The target is a Hedgehog/Intein (Hint) domain-containing protein from Thioclava sp. SK-1, and the sequence used may represent just one of its domains. The site centered on an exposed stretch of strand and loop in which hydrophobic and acidic side chains lay close together, bordered by a helical tyrosine and neighboring loops.

Target sequence: MQLAQDMVVLTGIAQGATVSTLEGDLPVEYLTPGDRVITRSGARVLRAVTVTQVEAPMIRVQAGSLGHGRPGQDLLLGSETRVLLRDWRAKALFGRDQVLIEVAMLKDGRYVAEVSAHTNMFSLHFDMPEVIYVDGVELEADPEITCS

The binder was an antibody Fv, which began as: VH: QVQLQQSDAELVKPGASVKISCKASGYTFPKYYMHWAKQKPEQGLEWIGYIFLVNGDTKYNEKFKGKATLTADKSSSTAYMQLNSLTSEDSAVYFCKRSSLLHWGQGTTLTVSS VL: DIQMTQSPASLSVSVGETVTITCRASENADYLLAWYQQKQGKSPQLLVYAAEFLLDGVPSRFSGSGSGTQYSLKINSLQSEDFGSYYCQHYSNNSFTFGGGTRLEIK

Structure prediction before any mutation:
């Protein structure tokens, strides 16, 4: 269920980001139920897309800032969106080779920064919890947001 | 069923230009990238670039900038690749593909005769 | 750009043998790697995506594996229809790089 005027959206992917699918990397705004999205569990059928228009602080991850050309373009995320960290920060900050953490925890004010944005935010829903590839960055697909 | 039909083989002279077409059928909305690749006779595939059919945006492999020009006609669901200033090094089979992974055209053989 | 080095360039084997083809990436490929089979005169056909997952309909004798900079395609109990060329492909941001290919010939 999507009720944009009553919701605070803390997770999601901004319009313009590209998601890896069996049909190529597609802008998230063009994904529809039935598309076969590439996940860390293999290709999975997209069941639903939730879209919320927001004017809110969000996290911009600068192109290339996570190593190896990732993300491939600036990536705008909700602050609680969890990304897979696999560069030097994972070991330096968490003692692990990789870790799934909220993107806001990576803020440095330069390469990963809070910005004010006016955009559409997308959440992708599957039968099971999934990690997808967005502009080459692994991140958690969110459950559907419900209003209380 | 998605199908990509490419134009027929071409025999051209050095210095000329050629325009290869790739007509898509089996879907109703052009939300996909159309990629092009080059394959020399023995082996070896090289990515040339893409065109996003929704808005015409292109991206090229640096090696093919100035050699290839990608265009599309949304009303006919046809993508085009023009190759300029042809030399014998351009003799190859050229493929279109709708996705980075799945659907490929049948290939178009280009022979540049000296 | 990431470079893909594929080996061997060619391989002569008998039906029933097990074959391993490798691709080495110049930098971490992040599992964004596919394997294709190409028969003489035909277009490439996808076998494996995301390093390890078989496309529906591909025989289970094929398997992909690897991480970081090292990836492999394995064919168990080679069949006569497996003859042809094999390519790895790294894909990211709607761009991609192919390995040099491996020609698999029946001995």
């Amino acid at each position: 269920m999507q009720l944009a005027q009553d919701m605070v959206v803390l997770t999601g992917i901004a319009q313009g980001a590209t998601v890896s699918t069996l049909e190529g990397d597609l802008p998230v705004e063009y994904l529809t139920p039935g598309d076969r999205v590439i996940t860390r569990s293999g290709a999975r059928v997209l069941r639903a897309v939730t879209v919320t228009q927001v004017e809110a602080p969000m996290i911009r991850v600068q192109a290339g800032s996570l190593g190896h050309g990732r993300p491939g373009q600036d990536l705008l995320l909700g602050s609680e969106t969890r990304v897979l960290l696999r560069d030097w920060r994972a070991k330096a900050l968490f003692g692990r080779d990789q870790v799934l953490i909220e993107v806001a925890m990576l803020k440095d004010g330069r390469y990963v920064a809070e910005v004010s944005a006016h955009t559409n935010m997308f959440s992708l829903h599957f039968d099971m919890p999934e990690v997808i590839y967005v502009d080459g960055v692994e991140l958690e697909a969110d459950p559907e947001i419900t209003c209380s | 069923q998605v199908q990509l039909q490419q134009s027929d083989a071409e025999l051209v002279k050095p210095g000329a230009s050629v325009k290869i077409s790739c007509k898509a059928s089996g879907y109703t909305f052009p939300k996909y990238y159309m990629h092009w690749a080059k394959q020399k006779p023995e082996q070896g595939l090289e990515w040339i670039g893409y065109i996003f059919l929704v808005n015409g945006d292109t991206k090229y492999n640096e090696k093919f900038k100035g050699k290839a020009t990608l265009t599309a006609d949304k009303s006919s669901s046809t993508a085009y690749m023009q190759l300029n200033s042809l030399t014998s090094e351009d003799s190859a089979v050229y493929f279109c593909k709708r996705s980075s992974l799945l659907h490929w055209g049948q290939g178009t053989t280009l022979t540049v005769s000296s | 750009d990431i470079q893909m080095t594929q080996s061997p360039a060619s391989l002569s084997v008998s039906v029933g043998e097990t074959v391993t083809i490798t691709c080495r990436a110049s930098e971490n490929a992040d599992y964004l790697l596919a394997w294709y089979q190409q028969k003489q005169g035909k277009s490439p056909q996808l076998l494996v995506y995301a390093a390890e997952f078989l496309l529906d309909g591909v025989p289970s004798r094929f398997s992909g594996s690897g991480s970081g900079t090292q990836y492999s395609l394995k064919i168990n109990s080679l069949q006569s229809e497996d003859f042809g060329s094999y390519y790895c492909q790294h894909y990211s941001n709607n761009s991609f790089t192919f390995g040099g290919g491996t020609r698999l010939e029946i001995k």

All structures and effects described here came from computational prediction, and none was confirmed by experiment. Numbering runs sequentially along each chain and follows no antibody convention. Binder residues carry a VH or VL label, and unlabeled residues belong to the target.

At the outset, VH K31 formed a salt bridge with D35 and hydrogen bonds with T32 and the Y30 backbone. VH Y32, Y33, F52 and V54 covered the surface around L26, P27 and Y30, while VH R98 paired with E23. VL Y49 and F53 lay along the loop around G42, VL N93 and N94 bonded to D25, and VL D30 paired with R70 and R86. Each round was compared with the working design, the best one found up to that point.

The first round tried VH F29→L, at a CDR-H1 position with no lasting target contact. Predicted affinity was essentially unchanged. The leucine also stayed clear of the target, which probably explains why the smaller side chain mattered so little. The swap was not kept.

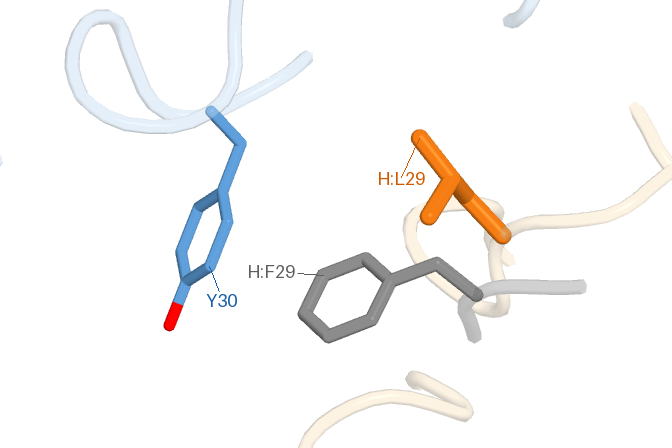
VH F29→L is shown near target Y30, with the old side chain in gray, the new one in orange and target residues in blue. Throughout, dashed lines are the polar contacts of just the one model drawn; the description keeps to bonds found in a majority of the models.

Next came VH S100→Q in CDR-H3, where the serine only grazed E23 and G24. The variant scored level with the working design, which stayed in place. Glutamine rested against G24 without forming a hydrogen bond, and VL N28 lost its contact with H68. The longer side chain appeared to fit without adding much.

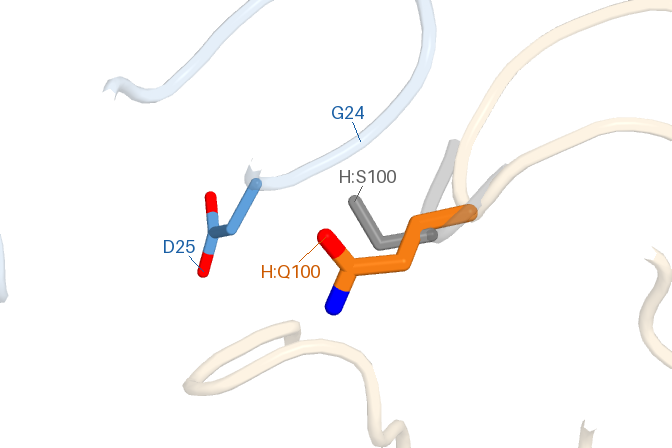
VH S100→Q is shown with target G24 and D25.

The third round combined VH N55→S with VL F53→N/N93→G. VH N55 had no steady contact, VL F53 lay across R40, S41 and G42, and VL N93 bonded to D25 through its backbone. Predicted affinity fell, and the set was discarded. VH S55 remained off the target and VL G93 preserved the backbone bond. VL N53 bonded to the G42 backbone but no longer covered R40 or S41. Trading a broad aromatic face for a small polar group was a plausible cause, although no swap was tested separately.

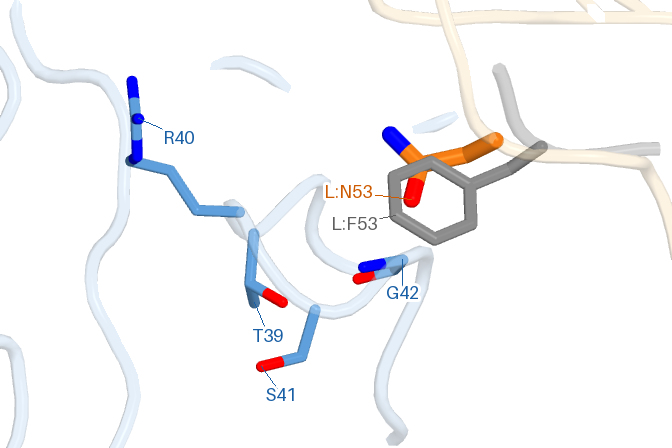
VL F53→N is shown with target T39, R40, S41 and G42.

In the fourth round, VH S100→Q was joined by VL L32→A/S95→T. The VH serine brushed E23 and G24, VL L32 brushed Y133, and VL S95 had no regular target contact. This combination outperformed the working design in silico and replaced it.

Here VH Q100 hydrogen-bonded to D25, a natural pairing of amide and carboxylate. Neither new VL residue held a contact with the target. Elsewhere, VL N28 drew away from H68 and VL D30 came close to the like-charged E138. Since glutamine alone had made no difference, one or both VL swaps probably contributed, perhaps by altering how the loops settled around D25.

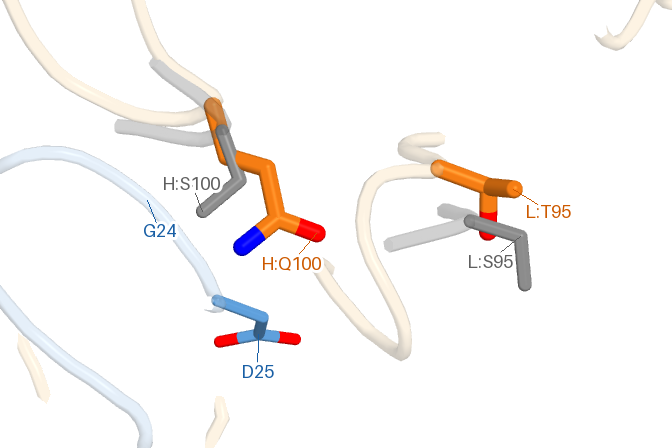
VH S100→Q and VL S95→T are shown with target G24 and D25.

VH F52→I/R98→V was then tested together with VL F53→V. The VH phenylalanine sat against P27 and Y30, the arginine formed the salt bridge with E23, and the VL phenylalanine covered R40 through G42. The variant scored far below the working design and was dropped. It could not be placed reliably on the target, so no new contacts could be read. Removing aromatic surface and a charge pair together may have left too little to anchor the Fv, but the individual costs remained unknown.

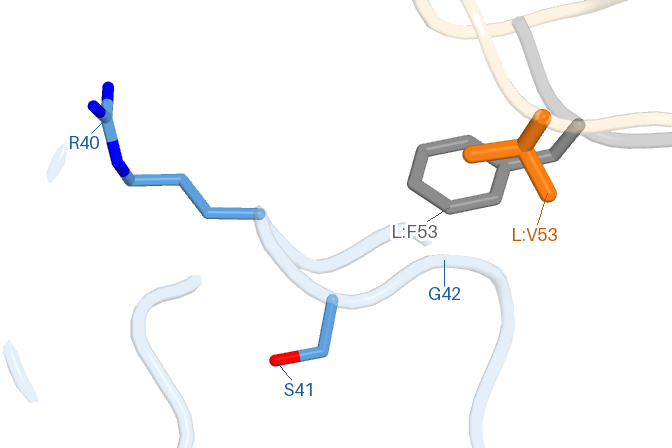
VL F53→V is shown with target R40, S41 and G42.

The sixth round made the single swap VL Y49→F. This framework tyrosine nestled against L22, G42 and A43 and hydrogen-bonded to the A43 backbone. The change was predicted to be harmless, though it brought no gain and was not adopted. Phenylalanine kept the same packing without the bond, suggesting that the ring mattered more than its hydroxyl.

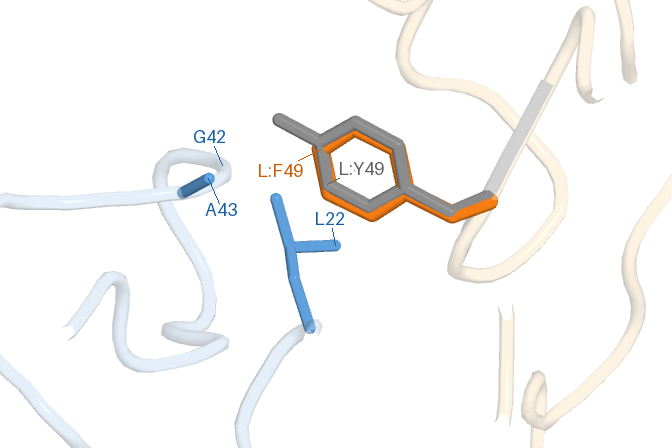
VL Y49→F is shown with target L22, G42 and A43.

VL N28→D followed, at a CDR-L1 position in only glancing contact with H68 and R86. Predicted affinity held steady, and the asparagine was retained. Aspartate did form a hydrogen bond with H68, but an exposed bond at the rim may barely repay the cost of displacing water.

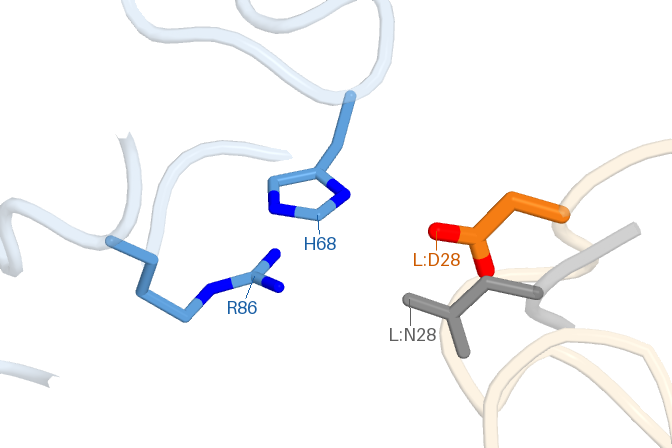
VL N28→D is shown with target H68 and R86.

The eighth round tested VL D30→Q. In the working design, this aspartate formed a salt bridge with R86 while lying near the negative charge of E138. The two versions scored about equally, so nothing was carried forward. Glutamine leaned on H68 and R70 and hydrogen-bonded to R70, while VL N28 regained contact with H68. The new contacts and the relief of repulsion may have offset the lost salt bridge.

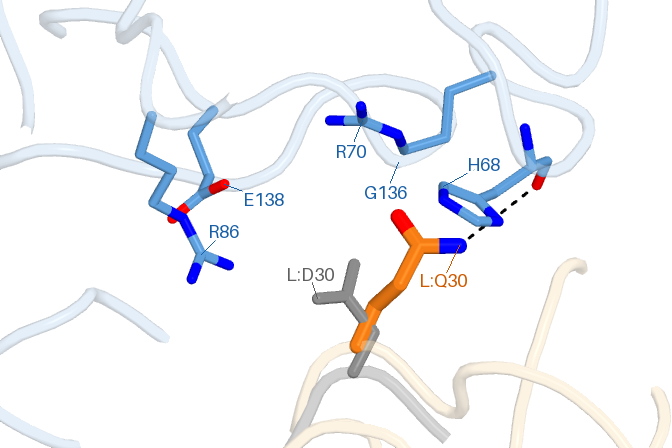
VL D30→Q is shown with target H68, R70, R86, G136 and E138.

VH Y33→E changed a CDR-H1 ring that rested on L26. The swap was predicted to be harmful and was rejected. Glutamate left L26 and only skimmed D25. VH H103 lost its hydrogen bond to E23 and VL N94 lost its backbone bond to D25, although VH S99 gained a bond to the E23 backbone and VH Q100 met G24. The likely problem was that a hydrophobic contact had given way to a negative charge beside an already acidic stretch.

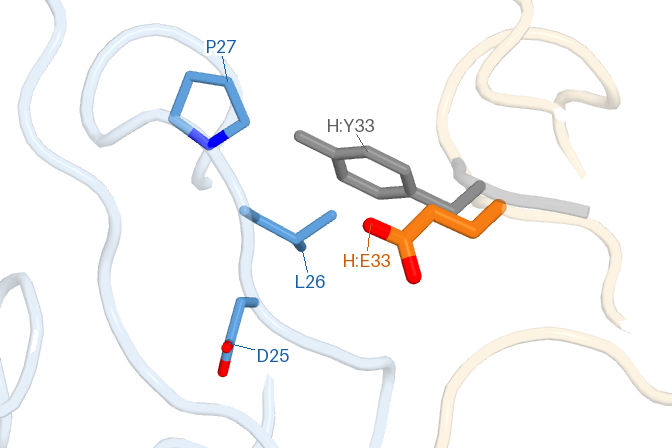
VH Y33→E is shown with target D25, L26 and P27.

The tenth round brought together VH Q100→L and VL F53→Y/S92→G. The glutamine had bonded to D25, the phenylalanine had covered R40 through G42, and the serine had lightly touched D25. This variant underperformed in silico and was set aside.

VH L100 lay against G24 but could not replace the hydrogen bond. VL Y53 stayed on S41 and G42 and bonded to the R40 backbone, while VL G92 made no lasting contact. The backbone bonds from VL N93 and N94 to D25 disappeared, as did the bond from VH H103 to E23. Erosion of this polar network may explain the decline, though it could not be assigned to one swap.

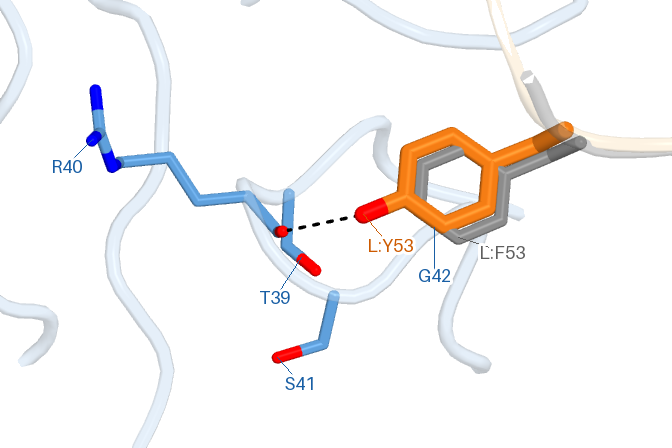
VL F53→Y is shown with target T39, R40, S41 and G42.

Another combination paired VH R98→A with VL Y49→R/S92→V. The original residues supplied, respectively, the E23 salt bridge, the ring against L22, G42 and A43, and a faint contact with D25. Predicted affinity fell steeply, and the working design stood. The modelled complex was too uncertain to interpret. As in the fifth round, VH R98 had been removed, which pointed to its salt bridge as an anchor. Putting a charge against a nonpolar patch at VL 49 could also have been responsible.

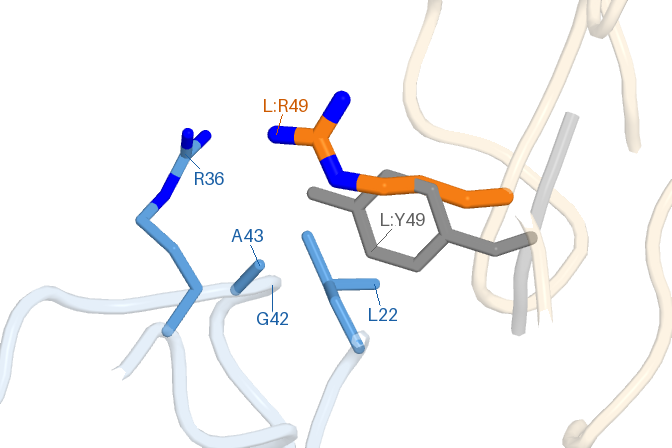
VL Y49→R is shown with target L22, R36, G42 and A43.

The twelfth round introduced VH V54→I/L101→Y/H103→E. The valine touched Y30, the leucine touched L22, and the histidine hydrogen-bonded to E23. Together the swaps left predicted affinity about where it was, and they were not retained.

VH I54 kept Y30, VH Y101 reached I38 as well as L22, and VH E103 disengaged from the target. Nearby, VH Y32 gained a bond to D35, VH Y33 gained one to the D25 backbone, and VH F52 reached L26. However, D25 lost its bond to VH Q100 and those to the VL N93 and N94 backbones. Gains and losses seemed to cancel, suggesting that other contacts could compensate for a weakened D25 network.

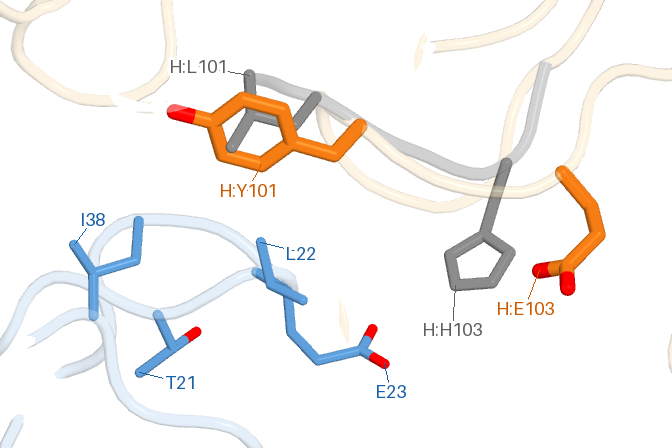
VH L101→Y/H103→E is shown with target T21, L22, E23 and I38.

VL Y49→M/F53→L/N94→Y altered the rings lying along L22 and R40 through A43, along with an asparagine that held D25 by packing and hydrogen bonds. The result scored far below the working design and was abandoned. No dependable binding arrangement emerged. Aliphatic side chains may have been poor substitutes for flat rings on this loop, or the bulky tyrosine may have crowded D25.

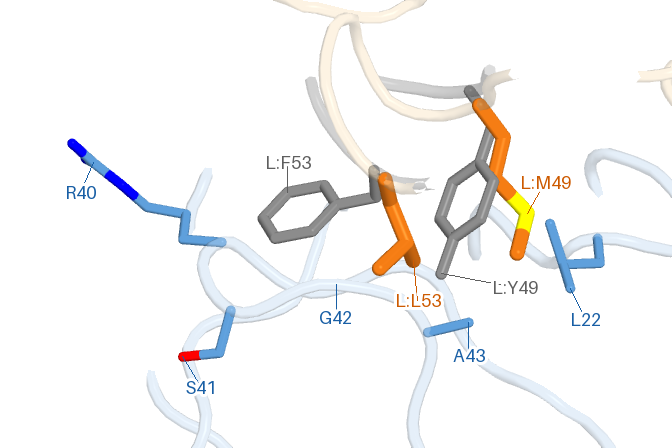
VL Y49→M/F53→L is laid onto the earlier design's pose, with target L22, R40, S41, G42 and A43.

The fourteenth round tried VH S99→G. This CDR-H3 serine lay against E23 and hydrogen-bonded to the L22 backbone. Predicted affinity rose, and the variant became the working design. Glycine itself only grazed E23 and G24, but neighboring VH Q100 now lay against D25 and bonded to its backbone as well as its side chain. The smaller, more flexible residue probably let the loop seat the glutamine better, outweighing the serine's lost bond.

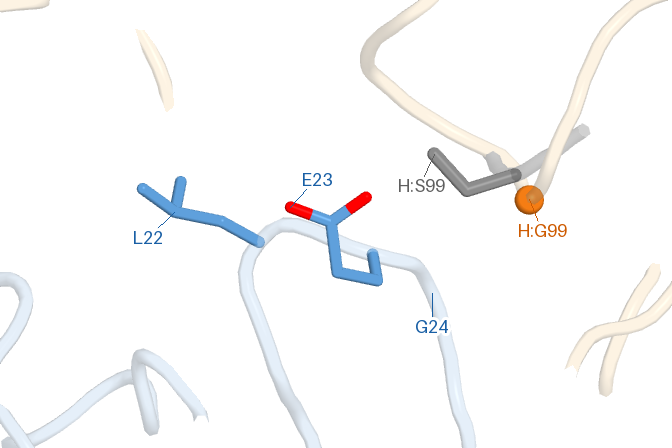
VH S99→G is shown with target L22, E23 and G24.

That variant was the best overall. It carried VH S99→G/S100→Q and VL L32→A/S95→T, scored far above the starting design, and had a confidently predicted interface.

Final sequence: VH: QVQLQQSDAELVKPGASVKISCKASGYTFPKYYMHWAKQKPEQGLEWIGYIFLVNGDTKYNEKFKGKATLTADKSSSTAYMQLNSLTSEDSAVYFCKRGQLLHWGQGTTLTVSS VL: DIQMTQSPASLSVSVGETVTITCRASENADYALAWYQQKQGKSPQLLVYAAEFLLDGVPSRFSGSGSGTQYSLKINSLQSEDFGSYYCQHYSNNTFTFGGGTRLEIK

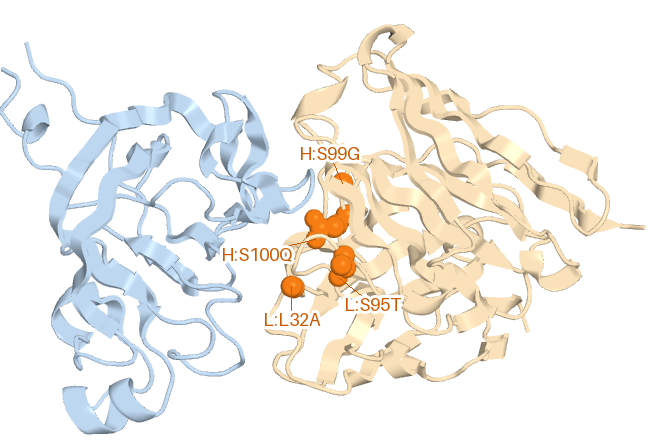
The whole final complex is shown with the target in pale blue, the binder in pale orange and the side chains that differ from the start as orange spheres.

Taken together, the predictions favored a binder that met the target's acidic residues with positive charges or hydrogen-bond donors and covered the adjacent surfaces with rings. E23 was paired with VH R98, and D35 with VH K31. D25 was best served by glutamine at VH 100, with glycine before it and the backbone of VL 93 and 94 alongside. The favored rings were VH Y33 and F52 over L26, P27 and Y30, tyrosine or phenylalanine at VL 49 against L22, and VL F53 along R40 through G42. VH L101 and L102 added hydrophobic cover on L22. The evidence for VH R98, VH F52 and VL F53 came only from combined swaps, while the rim at VL 28 and 30 tolerated the polar alternatives tried.

The predictions argued against an acid at VH 33, against combinations that stripped away interface rings or the E23 salt bridge, and against assuming that an added hydrogen bond would by itself improve a design.